The target was 2-dehydro-3-deoxy-phosphogluconate aldolase from Pseudomonadota.

Target sequence: MVEGGLTVLEITLRTDCALEAVKRMREALPGASIGVGTVLTPAQYRQAEQVGADFVVTPGATEALYRYGVESPVPMLPGVSTISELMTGWQYGYRRFKFFPAESSGGAKAIKAFGAPIPEARFCPTGGITVDNAEDYLSLPNVICVGGSWLTPKGMVEAEDWEGIRELARQAAERFHH

Starting antibody Fv, numbered sequentially along each chain: VH: EVQLVESGGGLVQPGGSLRLSCAASGFTIDDNYMSWVRQAPGKGLEWVSVILSSGLINYADSVKGRFTISRHNSKNTLYLQMNSLRAEDTAVYYCARNRSGFDVWGQGTTVTVSS VL: DIVMTQSPSFLSASVGDRVTITCRASQGFFVKVAWYQQKPGKAPKLLIYATSLLKSGVPSRFSGSGSGTEFTLTISSLQPEDFATYYCQQSYRPPRWTFGQGTKLEIK

Here is the predicted structure of the unmutated complex.
């Protein structure tokens, strides 16, 4: 049962079937947010708009991406790993960030430290998060999700396994419902 | 200069049909998300429908199955076909360009559904 | 759909007053809010987009702020031309958009 707890799905623009994947996943999970990840440039951001993405995720963020994102009808979750990148996004009005790659960029300690100068910022750490360290992140007041809230069905997209994608999304929605 | 101009409103009986048009200038509608937004007399704003730059379409539940959004790219014109009209569809209908907000609006065209 | 709830629905104030209108989203991971001013018989006019960015040509006495599910529009020193109805609007879940019910601002 998928309800107001949104399942966030991310797919890469690297395949010719990105539009069909977005369409099929939206049909299978009308309550889910379907994002396009690994967006590196404004041109790729525009491609995400064209496929009807609900949001865009970047591994990092450049001035060009921040500027494009504030004008786009499709919201961006900018990736940051440093206080300067966070400050730049903050100046453009971004309030939520992907912290990536989380473990190699200072982990939960770094996110906690970001909360001192910018207590309103919220983070979704990704990269190296396991069952062993997930609580270190989830205990922080400025963390809103961790990796595992994300589904990246790359192999299924490349194999055009739309039934498998539907089942994976359904199971993920059940797991994160609590 | 960027502009949207709606037309096609009027008085229609319940169950009737009406087609609204929105002519755009200063930008191309197929490069943008385009919406219809309506406002019943004395009431707030209600989003009605969108057509994305890709051609994907969505509707508010209150109009789904009765209204059809479309566009003619070479005429740079957005349309709203309204069928099976009801009294609660009475409103001013605006077309608007969707950016981070609705940054361009037409002046609106009035649709009255009354016996 | 994300429900946007504005408060107050009605506000009476004097020229020169500082005015704050609040908008609450029913849920919000990526919520960004736009604010519109509408005068009688006119189309809405975009004031603020992306929660806090001022649309070109809008006076600097208007400002927006907020995060999560709570957002505000502030007019720092009310002017006679500011008497209007104000709407918030969420842009979290394209391709569906929702507006607050509106706040009518009248002169005291």
């Amino acid at each position: 049962m998928v309800e107001g707890g949104l399942t966030v799905l991310e797919i890469t623009l690297r395949t010719d079937c990105a539009l069909e994947a977005v369409k099929r996943m939206r049909e299978a999970l009308p309550g889910a947010s379907i994002g396009v990840g690994t967006v590196l440039t404004p041109a790729q951001y525009r491609q995400a708009e064209q496929v009807g993405a609900d949001f865009v995720v970047t591994p990092g963020a450049t001035e060009a991406l921040y500027r494009y994102g504030v004008e786009s009808p499709v919201p961006m979750l900018p990736g940051v790993s440093t206080i300067s990148e966070l400050m730049t996004g903050w100046q453009y009005g971004y309030r939520r960030f992907k912290f990536f790659p989380a473990e190699s960029s200072g982990g939960a300690k770094a996110i906690k430290a970001f909360g001192a100068p910018i207590p309103e910022a919220r983070f979704c750490p990704t990269g190296g998060i396991t069952v062993d360290n997930a609580e270190d992140y989830l205990s922080l007041p400025n963390v809103i999700c961790v990796g595992g809230s994300w589904l990246t069905p790359k192999g299924m997209v490349e194999a055009e396994d739309w039934e498998g994608i539907r089942e994976l999304a359904r199971q993920a929605a059940e797991r994160f419902h609590h | 200069e960027v502009q949207l101009v709606e037309s096609g409103g009027g008085l229609v009986q319940p169950g009737g049909s009406l087609r609204l048009s929105c002519a755009a200038s200063g930008f191309t509608i197929d490069d943008n998300y385009m919406s219809w937004v309506r406002q019943a007399p004395g009431k707030g704003l209600e989003w009605v429908s969108v057509i994305l730059s890709s051609g994907l379409i969505n509707y508010a539940d209150s109009v789904k199955g009765r209204f059809t959004i479309s566009r003619h790219n070479s005429k740079n014109t957005l349309y709203l076909q309204m069928n099976s009209l009801r009294a609660e569809d009475t409103a001013v209908y605006y077309c608007a360009r969707n950016r981070s907000g609705f940054d361009v609006w037409g002046q609106g065209t009035t649709v009255t559904v009354s016996s | 759909d994300i429900v946007m709830t504005q408060s107050p629905s009605f506000l009476s104030a004097s020229v020169g007053d500082r005015v704050t209108i609040t908008c609450r989203a029913s849920q919000g991971f990526f919520v960004k809010v736009a604010w519109y001013q509408q005068k009688p018989g006119k189309a809405p006019k975009l004031l603020i987009y992306a929660t806090s960015l001022l649309k070109s040509g809008v006076p600097s006495r208007f400002s927006g702020s907020g995060s999560g599910t709570e957002f505000t529009l502030t007019i720092s020193s009310l002017q006679p031309e500011d008497f209007a109805t104000y709407y918030c609007q969420q842009s979290y879940r394209p391709p569906r958009w929702t507006f607050g019910q509106g706040t009518k601002l009248e002169i005291k």

Every structure and binding outcome described here was computed rather than measured.

The first trial, light-chain Phe30Leu in CDR-L1, improved predicted binding over the starting design. Leucine kept the phenylalanine's packing against target Phe55, Pro75 and Leu77 and added contact with target Arg96. Elsewhere, heavy-chain Leu56 gained packing on target Leu19, while light-chain Gly28 and Arg93 lost hydrogen bonds. A compact, branched side chain may have fitted this hydrophobic patch more comfortably than a ring. The variant became the current lead.

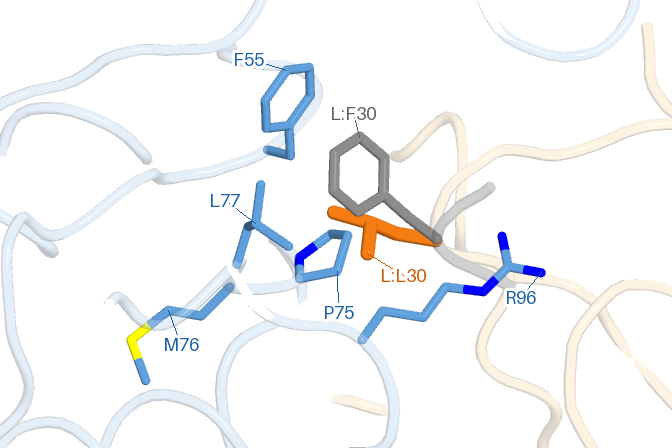
Light-chain Phe30Leu beside target Phe55, Pro75, Leu77 and Arg96, with the old side chain in gray, the new one in orange and target residues in blue. These views use one predicted model apiece and draw its polar contacts as dashes; only those that persist from model to model count as bonds in the text.

In the second trial, light-chain Arg93Phe in CDR-L3 was predicted to destabilize the complex. The arginine had formed a salt bridge with target Asp54 and a hydrogen bond to the backbone of target Ala32, despite lying near the like charge of target Arg26. Phenylalanine merely rested against Arg26 and Asp54. In this setting, the lost polar bonds apparently outweighed any relief from repulsion, and the edit was set aside.

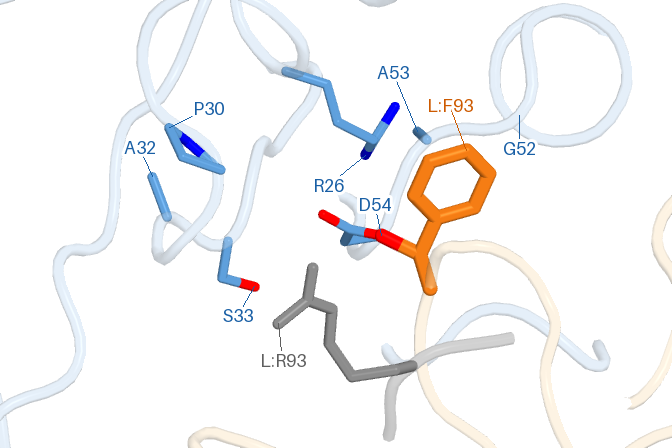
Light-chain Arg93Phe with target Arg26, Ala32 and Asp54.

Heavy-chain Leu52Ile, in CDR-H2, left predicted binding essentially unchanged in the third trial. Leucine had only grazed target Glu49 and Gly52, and isoleucine made similarly faint contact along target Glu49 to Gly52. Moving the branch point of such a loosely engaged side chain probably mattered little. Leucine was retained.

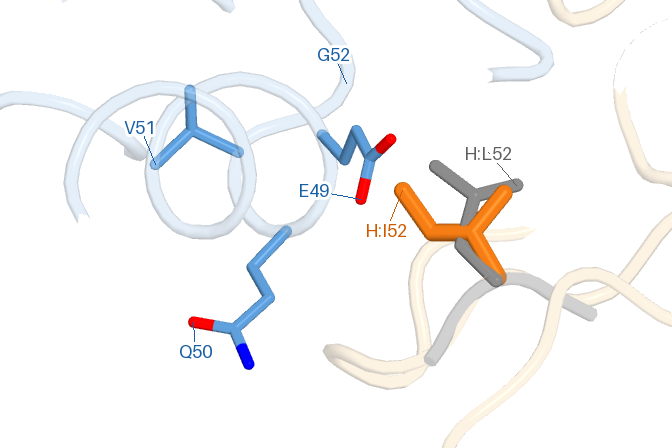
Heavy-chain Leu52Ile with target Glu49, Gln50, Val51 and Gly52.

With light-chain Lys32Phe in CDR-L1, the fourth trial, computed binding went down. Lysine had packed on target Pro75 and hydrogen-bonded to the backbone of target Ser72. The ring could not form that bond and lay against target Phe55, Pro75 and Arg96. New light-chain hydrogen bonds appeared nearby, but heavy-chain Ser100 lost its backbone pairing with target Glu71, and heavy-chain Leu56 left target Leu19. This suggested that the antibody had shifted into a less favorable position, and the edit was not kept.

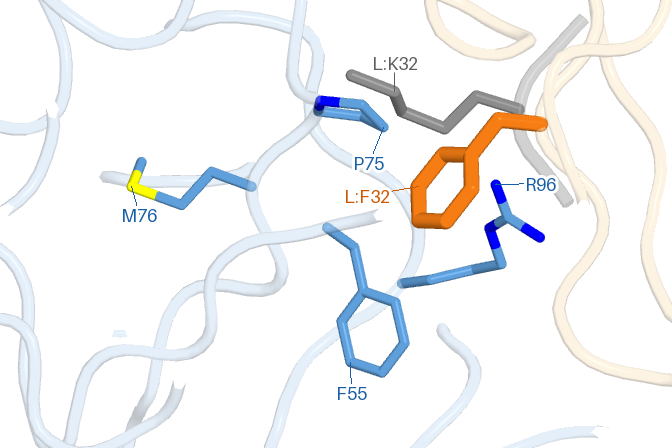
Light-chain Lys32Phe near target Phe55, Pro75 and Arg96, with the old binder superimposed on the new pose.

The fifth trial, heavy-chain Asp31Gly in CDR-H1, made no appreciable difference to predicted affinity. The aspartate's salt bridge with target Arg46 disappeared, and glycine made no lasting contact in its place. Ion pairs exposed to water often contribute little, which may have been the case here. The current lead kept its aspartate.

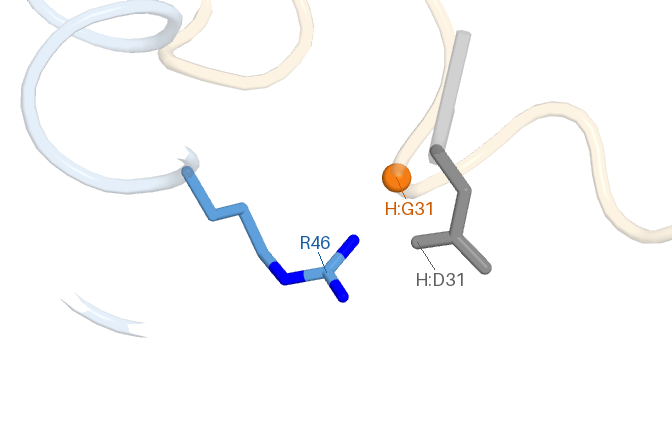
Heavy-chain Asp31Gly with target Arg46.

Predicted affinity decreased in the sixth trial, light-chain Phe29Leu in CDR-L1. Phenylalanine had packed among target Val8, Phe55, Leu77, Cys124, Ile144 and Cys145. Leucine preserved the backbone hydrogen bond to target Arg96 but packed only on target Leu6 and Ile144. Unlike its neighbor at light-chain position 30, this position seemed to need the larger ring to fill its hydrophobic pocket, and Phe29 stayed.

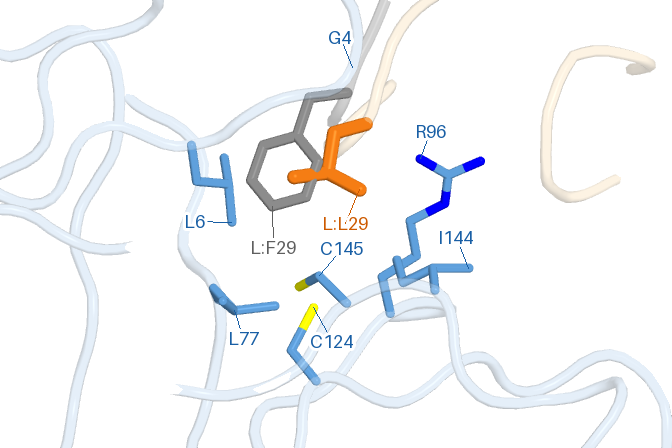
Light-chain Phe29Leu among target Leu6, Leu77, Arg96, Cys124, Ile144 and Cys145.

In the seventh trial, heavy-chain Tyr33Glu in CDR-H1 sharply reduced predicted binding. Tyrosine had hydrogen-bonded to the backbone of target Glu49 and packed on both that residue and target Pro73. Glutamate hardly reached Glu49 and supplied neither interaction. Placing a negative charge near an acidic target residue may have compounded the loss of the ring. The edit was discarded.

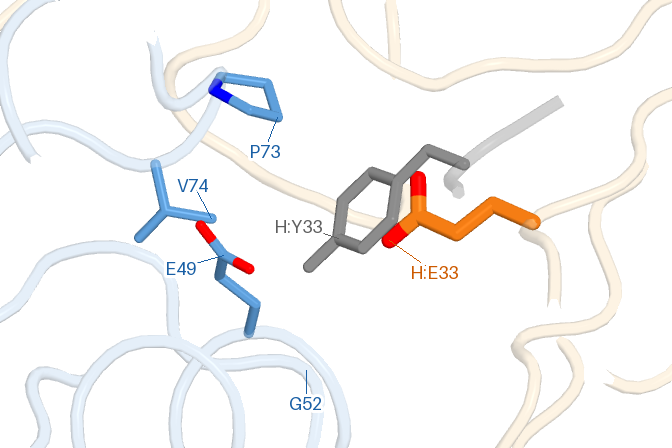
Heavy-chain Tyr33Glu with target Glu49 and Pro73.

Computed binding held roughly level with heavy-chain Leu52Glu, the eighth trial. Where leucine had made only glancing contact, glutamate formed a salt bridge with target Arg26. At the same time, heavy-chain Tyr33 lost its hydrogen bond and packing with target Glu49, and heavy-chain Ser54 lost its bond to the backbone of target Gln50. The gains and losses may have cancelled, and the current lead stood.

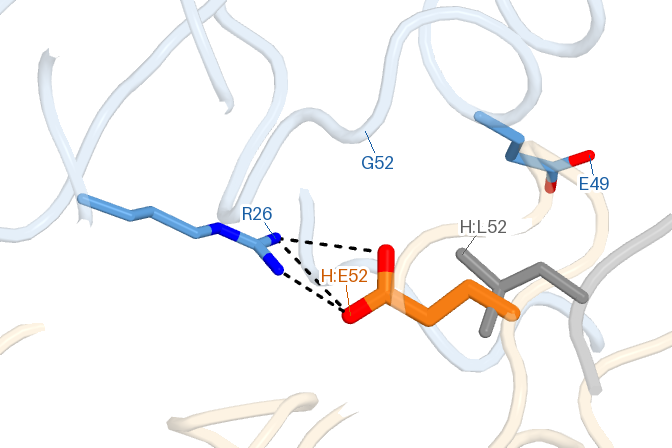
Heavy-chain Leu52Glu with target Arg26, Glu49 and Gly52.

The ninth trial, light-chain Leu30Gly, was predicted to destabilize the complex severely. Leucine had covered target Phe55, Pro75, Leu77 and Arg96, whereas the glycine variant could not be placed on the target with confidence, so its contacts could not be interpreted. Since both phenylalanine and leucine had supported a modelled interface, hydrophobic bulk here was probably an important anchor. Leu30 was retained.

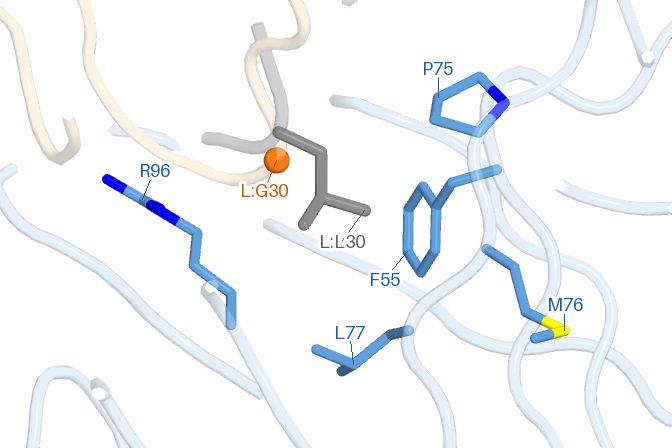
Light-chain Leu30Gly with target Phe55, Pro75, Leu77 and Arg96.

Light-chain Pro94Val, in CDR-L3, had little effect on predicted binding in the tenth trial. Proline had packed on target Asp54 and Val74, while valine only brushed target Arg26, Ala53, Asp54 and Pro73. Light-chain Tyr92 gained packing on target Pro75, which may have made up for the looser fit. The edit was not carried forward.

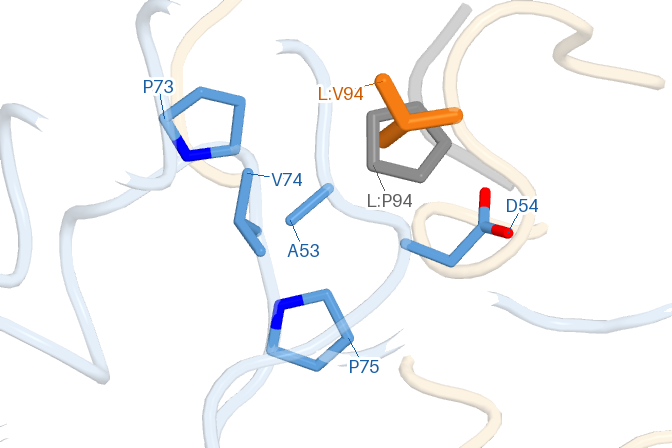
Light-chain Pro94Val near target Ala53, Asp54, Pro73 and Val74.

In the eleventh trial, light-chain Leu53His in CDR-L2 increased predicted affinity. Histidine preserved the leucine's packing on target Val70 and added a hydrogen bond to the backbone of target Tyr92. Its ring offers both a flat packing surface and polar nitrogens, which plausibly suited a site with a hydrophobic side chain beside an accessible backbone. This variant, also carrying light-chain Leu30, became the current lead.

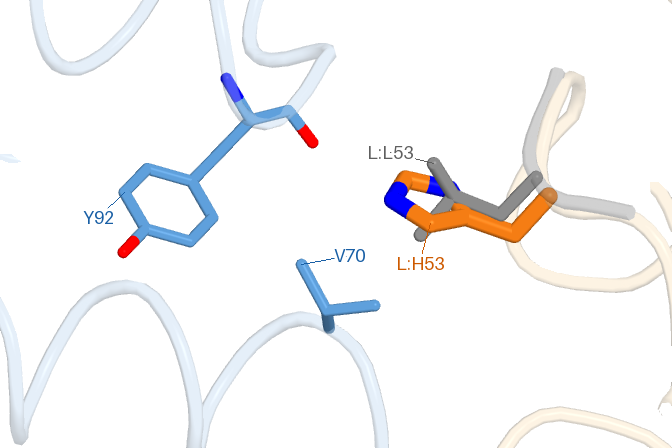
Light-chain Leu53His with target Val70 and Tyr92.

The twelfth trial, light-chain His53Gly, lowered computed binding relative to that new lead. Without a side chain, the position lost both the packing on target Val70 and the hydrogen bond to target Tyr92. The result supported the inference that the histidine contributed directly to the interface, and His53 was kept.

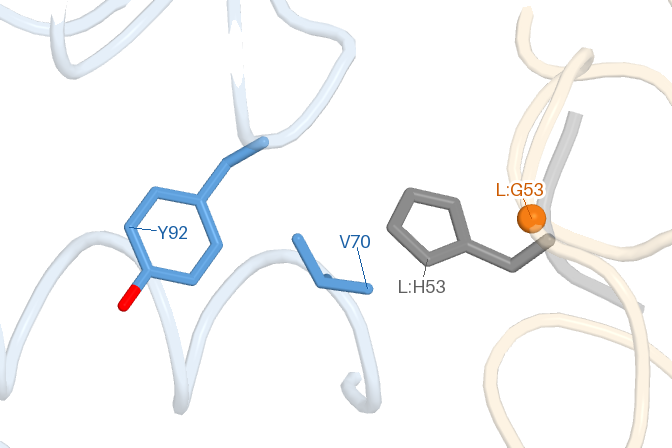
Light-chain His53Gly with target Val70 and Tyr92.

The thirteenth trial combined heavy-chain Ser100Gly/light-chain Tyr49Ser, and predicted affinity decreased steeply. Ser100, in CDR-H3, had packed on target Glu71 and hydrogen-bonded to the backbones of target Val70 and Glu71; glycine kept only the backbone-to-backbone bond with Glu71. Tyr49, a framework residue, had packed on both target residues and hydrogen-bonded to Glu71, whereas serine scarcely reached Val70. Both edits thus loosened the hold on the same target segment, although their separate costs could not be assigned. Neither was kept.

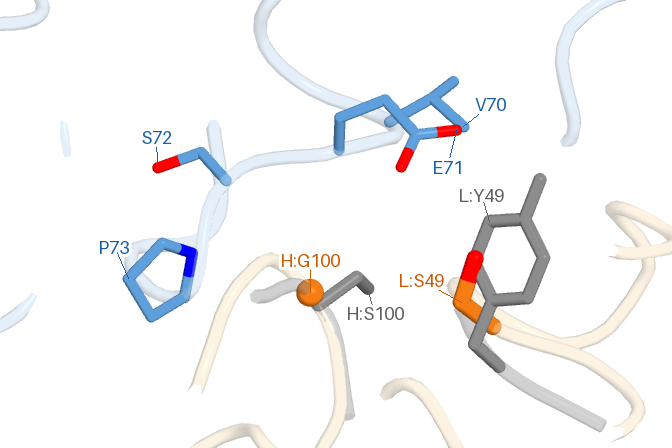
Heavy-chain Ser100Gly/light-chain Tyr49Ser with target Val70 and Glu71.

Light-chain Lys32Arg/Arg93Phe, the fourteenth trial, was predicted to stabilize the complex. Arg32 reproduced the contacts that lysine made in the current lead, hydrogen-bonding to the backbones of target Gly69 and Ser72 and packing on target Pro75. Arg93 had by then been modelled against target Pro30 and Gly31, with a backbone hydrogen bond to Pro30 but no salt bridge, and Phe93 packed instead on target Leu6.

Arg93Phe alone had reduced predicted binding in the second trial, where it removed a salt bridge and placed the ring among charged residues. Here it may have given up less and found a more suitable hydrophobic partner. However, the lead had changed in between and Lys32Arg was never tried alone, so neither edit could be credited individually. Both entered the current lead.

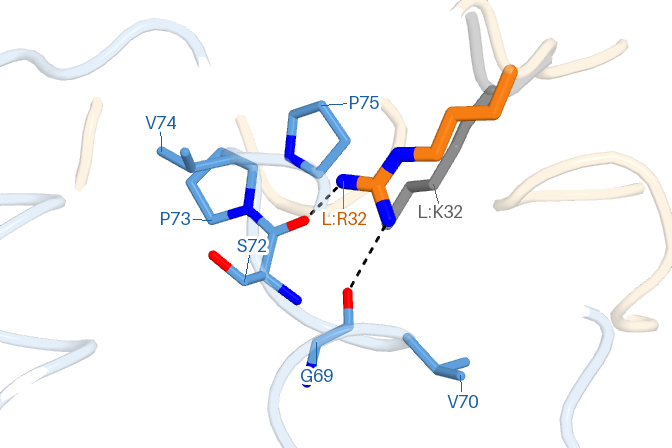
Light-chain Lys32Arg with target Gly69, Ser72 and Pro75.

Predicted binding was about the same after the fifteenth trial, light-chain Tyr92Thr in CDR-L3. Tyrosine had packed on target Leu6, Ser33, Phe55 and Pro75 and hydrogen-bonded to Ser33. Threonine made no persistent contact, and light-chain Phe29 also lost its backbone bond to target Arg96. The contacts did not explain why these losses were tolerated. The tyrosine remained in the current lead.

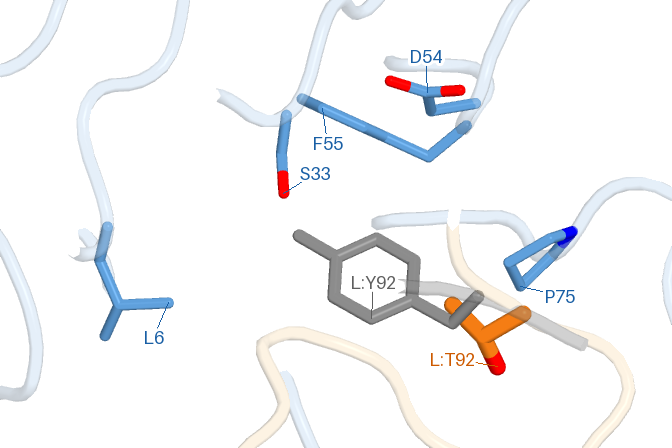
Light-chain Tyr92Thr with target Leu6, Ser33, Phe55 and Pro75.

In the sixteenth trial, heavy-chain Tyr33Arg, computed binding went down. Arginine kept the hydrogen bond to the backbone of target Glu49 and the packing on target Pro73, but no longer packed on Glu49. Light-chain Phe29 and Tyr92 also lost some of their contacts. Together with the larger drop for glutamate, this suggested that a long hydrogen-bond donor could replace the tyrosine only in part, and that the ring itself was useful. Tyr33 was retained.

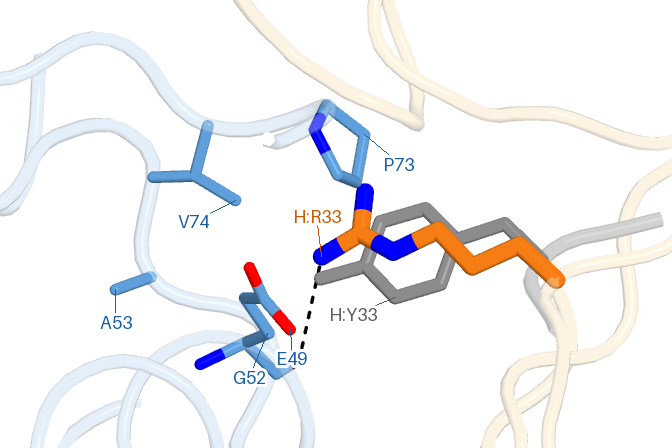
Heavy-chain Tyr33Arg with target Glu49 and Pro73.

The seventeenth trial applied heavy-chain Leu52Ile to the current lead, and predicted affinity was again effectively unchanged. As before, both side chains only skimmed the target between Glu49 and Gly52. Heavy-chain Tyr33 gained packing on target Val74 and light-chain Phe93 on target Ala32, without evident benefit. The edit was not adopted.

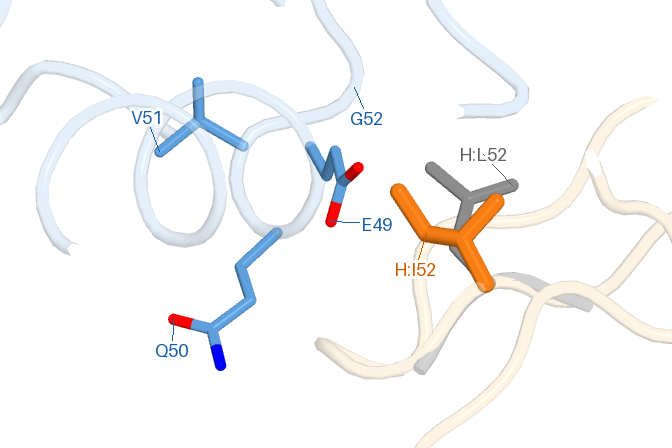
Heavy-chain Leu52Ile beside target Glu49, Gln50, Val51 and Gly52.

The best design overall was that of the fourteenth trial, which differed from the start by light-chain Phe30Leu/Lys32Arg/Leu53His/Arg93Phe. Its predicted binding was greatly improved over the starting design, and its interface was modelled with confidence.

Final sequence: VH: EVQLVESGGGLVQPGGSLRLSCAASGFTIDDNYMSWVRQAPGKGLEWVSVILSSGLINYADSVKGRFTISRHNSKNTLYLQMNSLRAEDTAVYYCARNRSGFDVWGQGTTVTVSS VL: DIVMTQSPSFLSASVGDRVTITCRASQGFLVRVAWYQQKPGKAPKLLIYATSHLKSGVPSRFSGSGSGTEFTLTISSLQPEDFATYYCQQSYFPPRWTFGQGTKLEIK

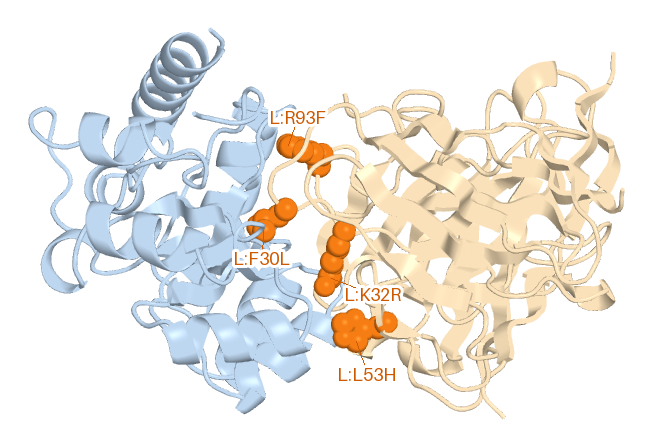
The whole final complex, with the target in pale blue, the antibody in pale orange and the side chains that differ from the start as orange spheres.

Overall, the predictions favored hydrophobic anchors surrounded by hydrogen bonds to the target backbone. In CDR-L1, they favored a large ring at light-chain position 29, against target Cys124 and Ile144, and leucine at position 30, against target Phe55 and Leu77. Light-chain position 32 suited a long, basic donor reaching the backbones of target Gly69 and Ser72. Arginine there and phenylalanine at light-chain position 93 were favored as a pair.

Around target Val70 and Glu71, the predictions favored keeping heavy-chain Ser100 and light-chain Tyr49 together, with histidine at light-chain position 53 to pack on Val70 and bond to the backbone of target Tyr92. Heavy-chain position 33 was best served by tyrosine, spanning target Glu49 and Pro73.

The predictions disfavored a smaller side chain at light-chain position 29, glycine at light-chain positions 30 and 53, phenylalanine at light-chain position 32, and the charged replacements at heavy-chain position 33, especially glutamate. Heavy-chain positions 31 and 52 and light-chain positions 92 and 94 tolerated the substitutions tried, so a salt bridge or extensive packing did not by itself mark a residue as important for predicted binding.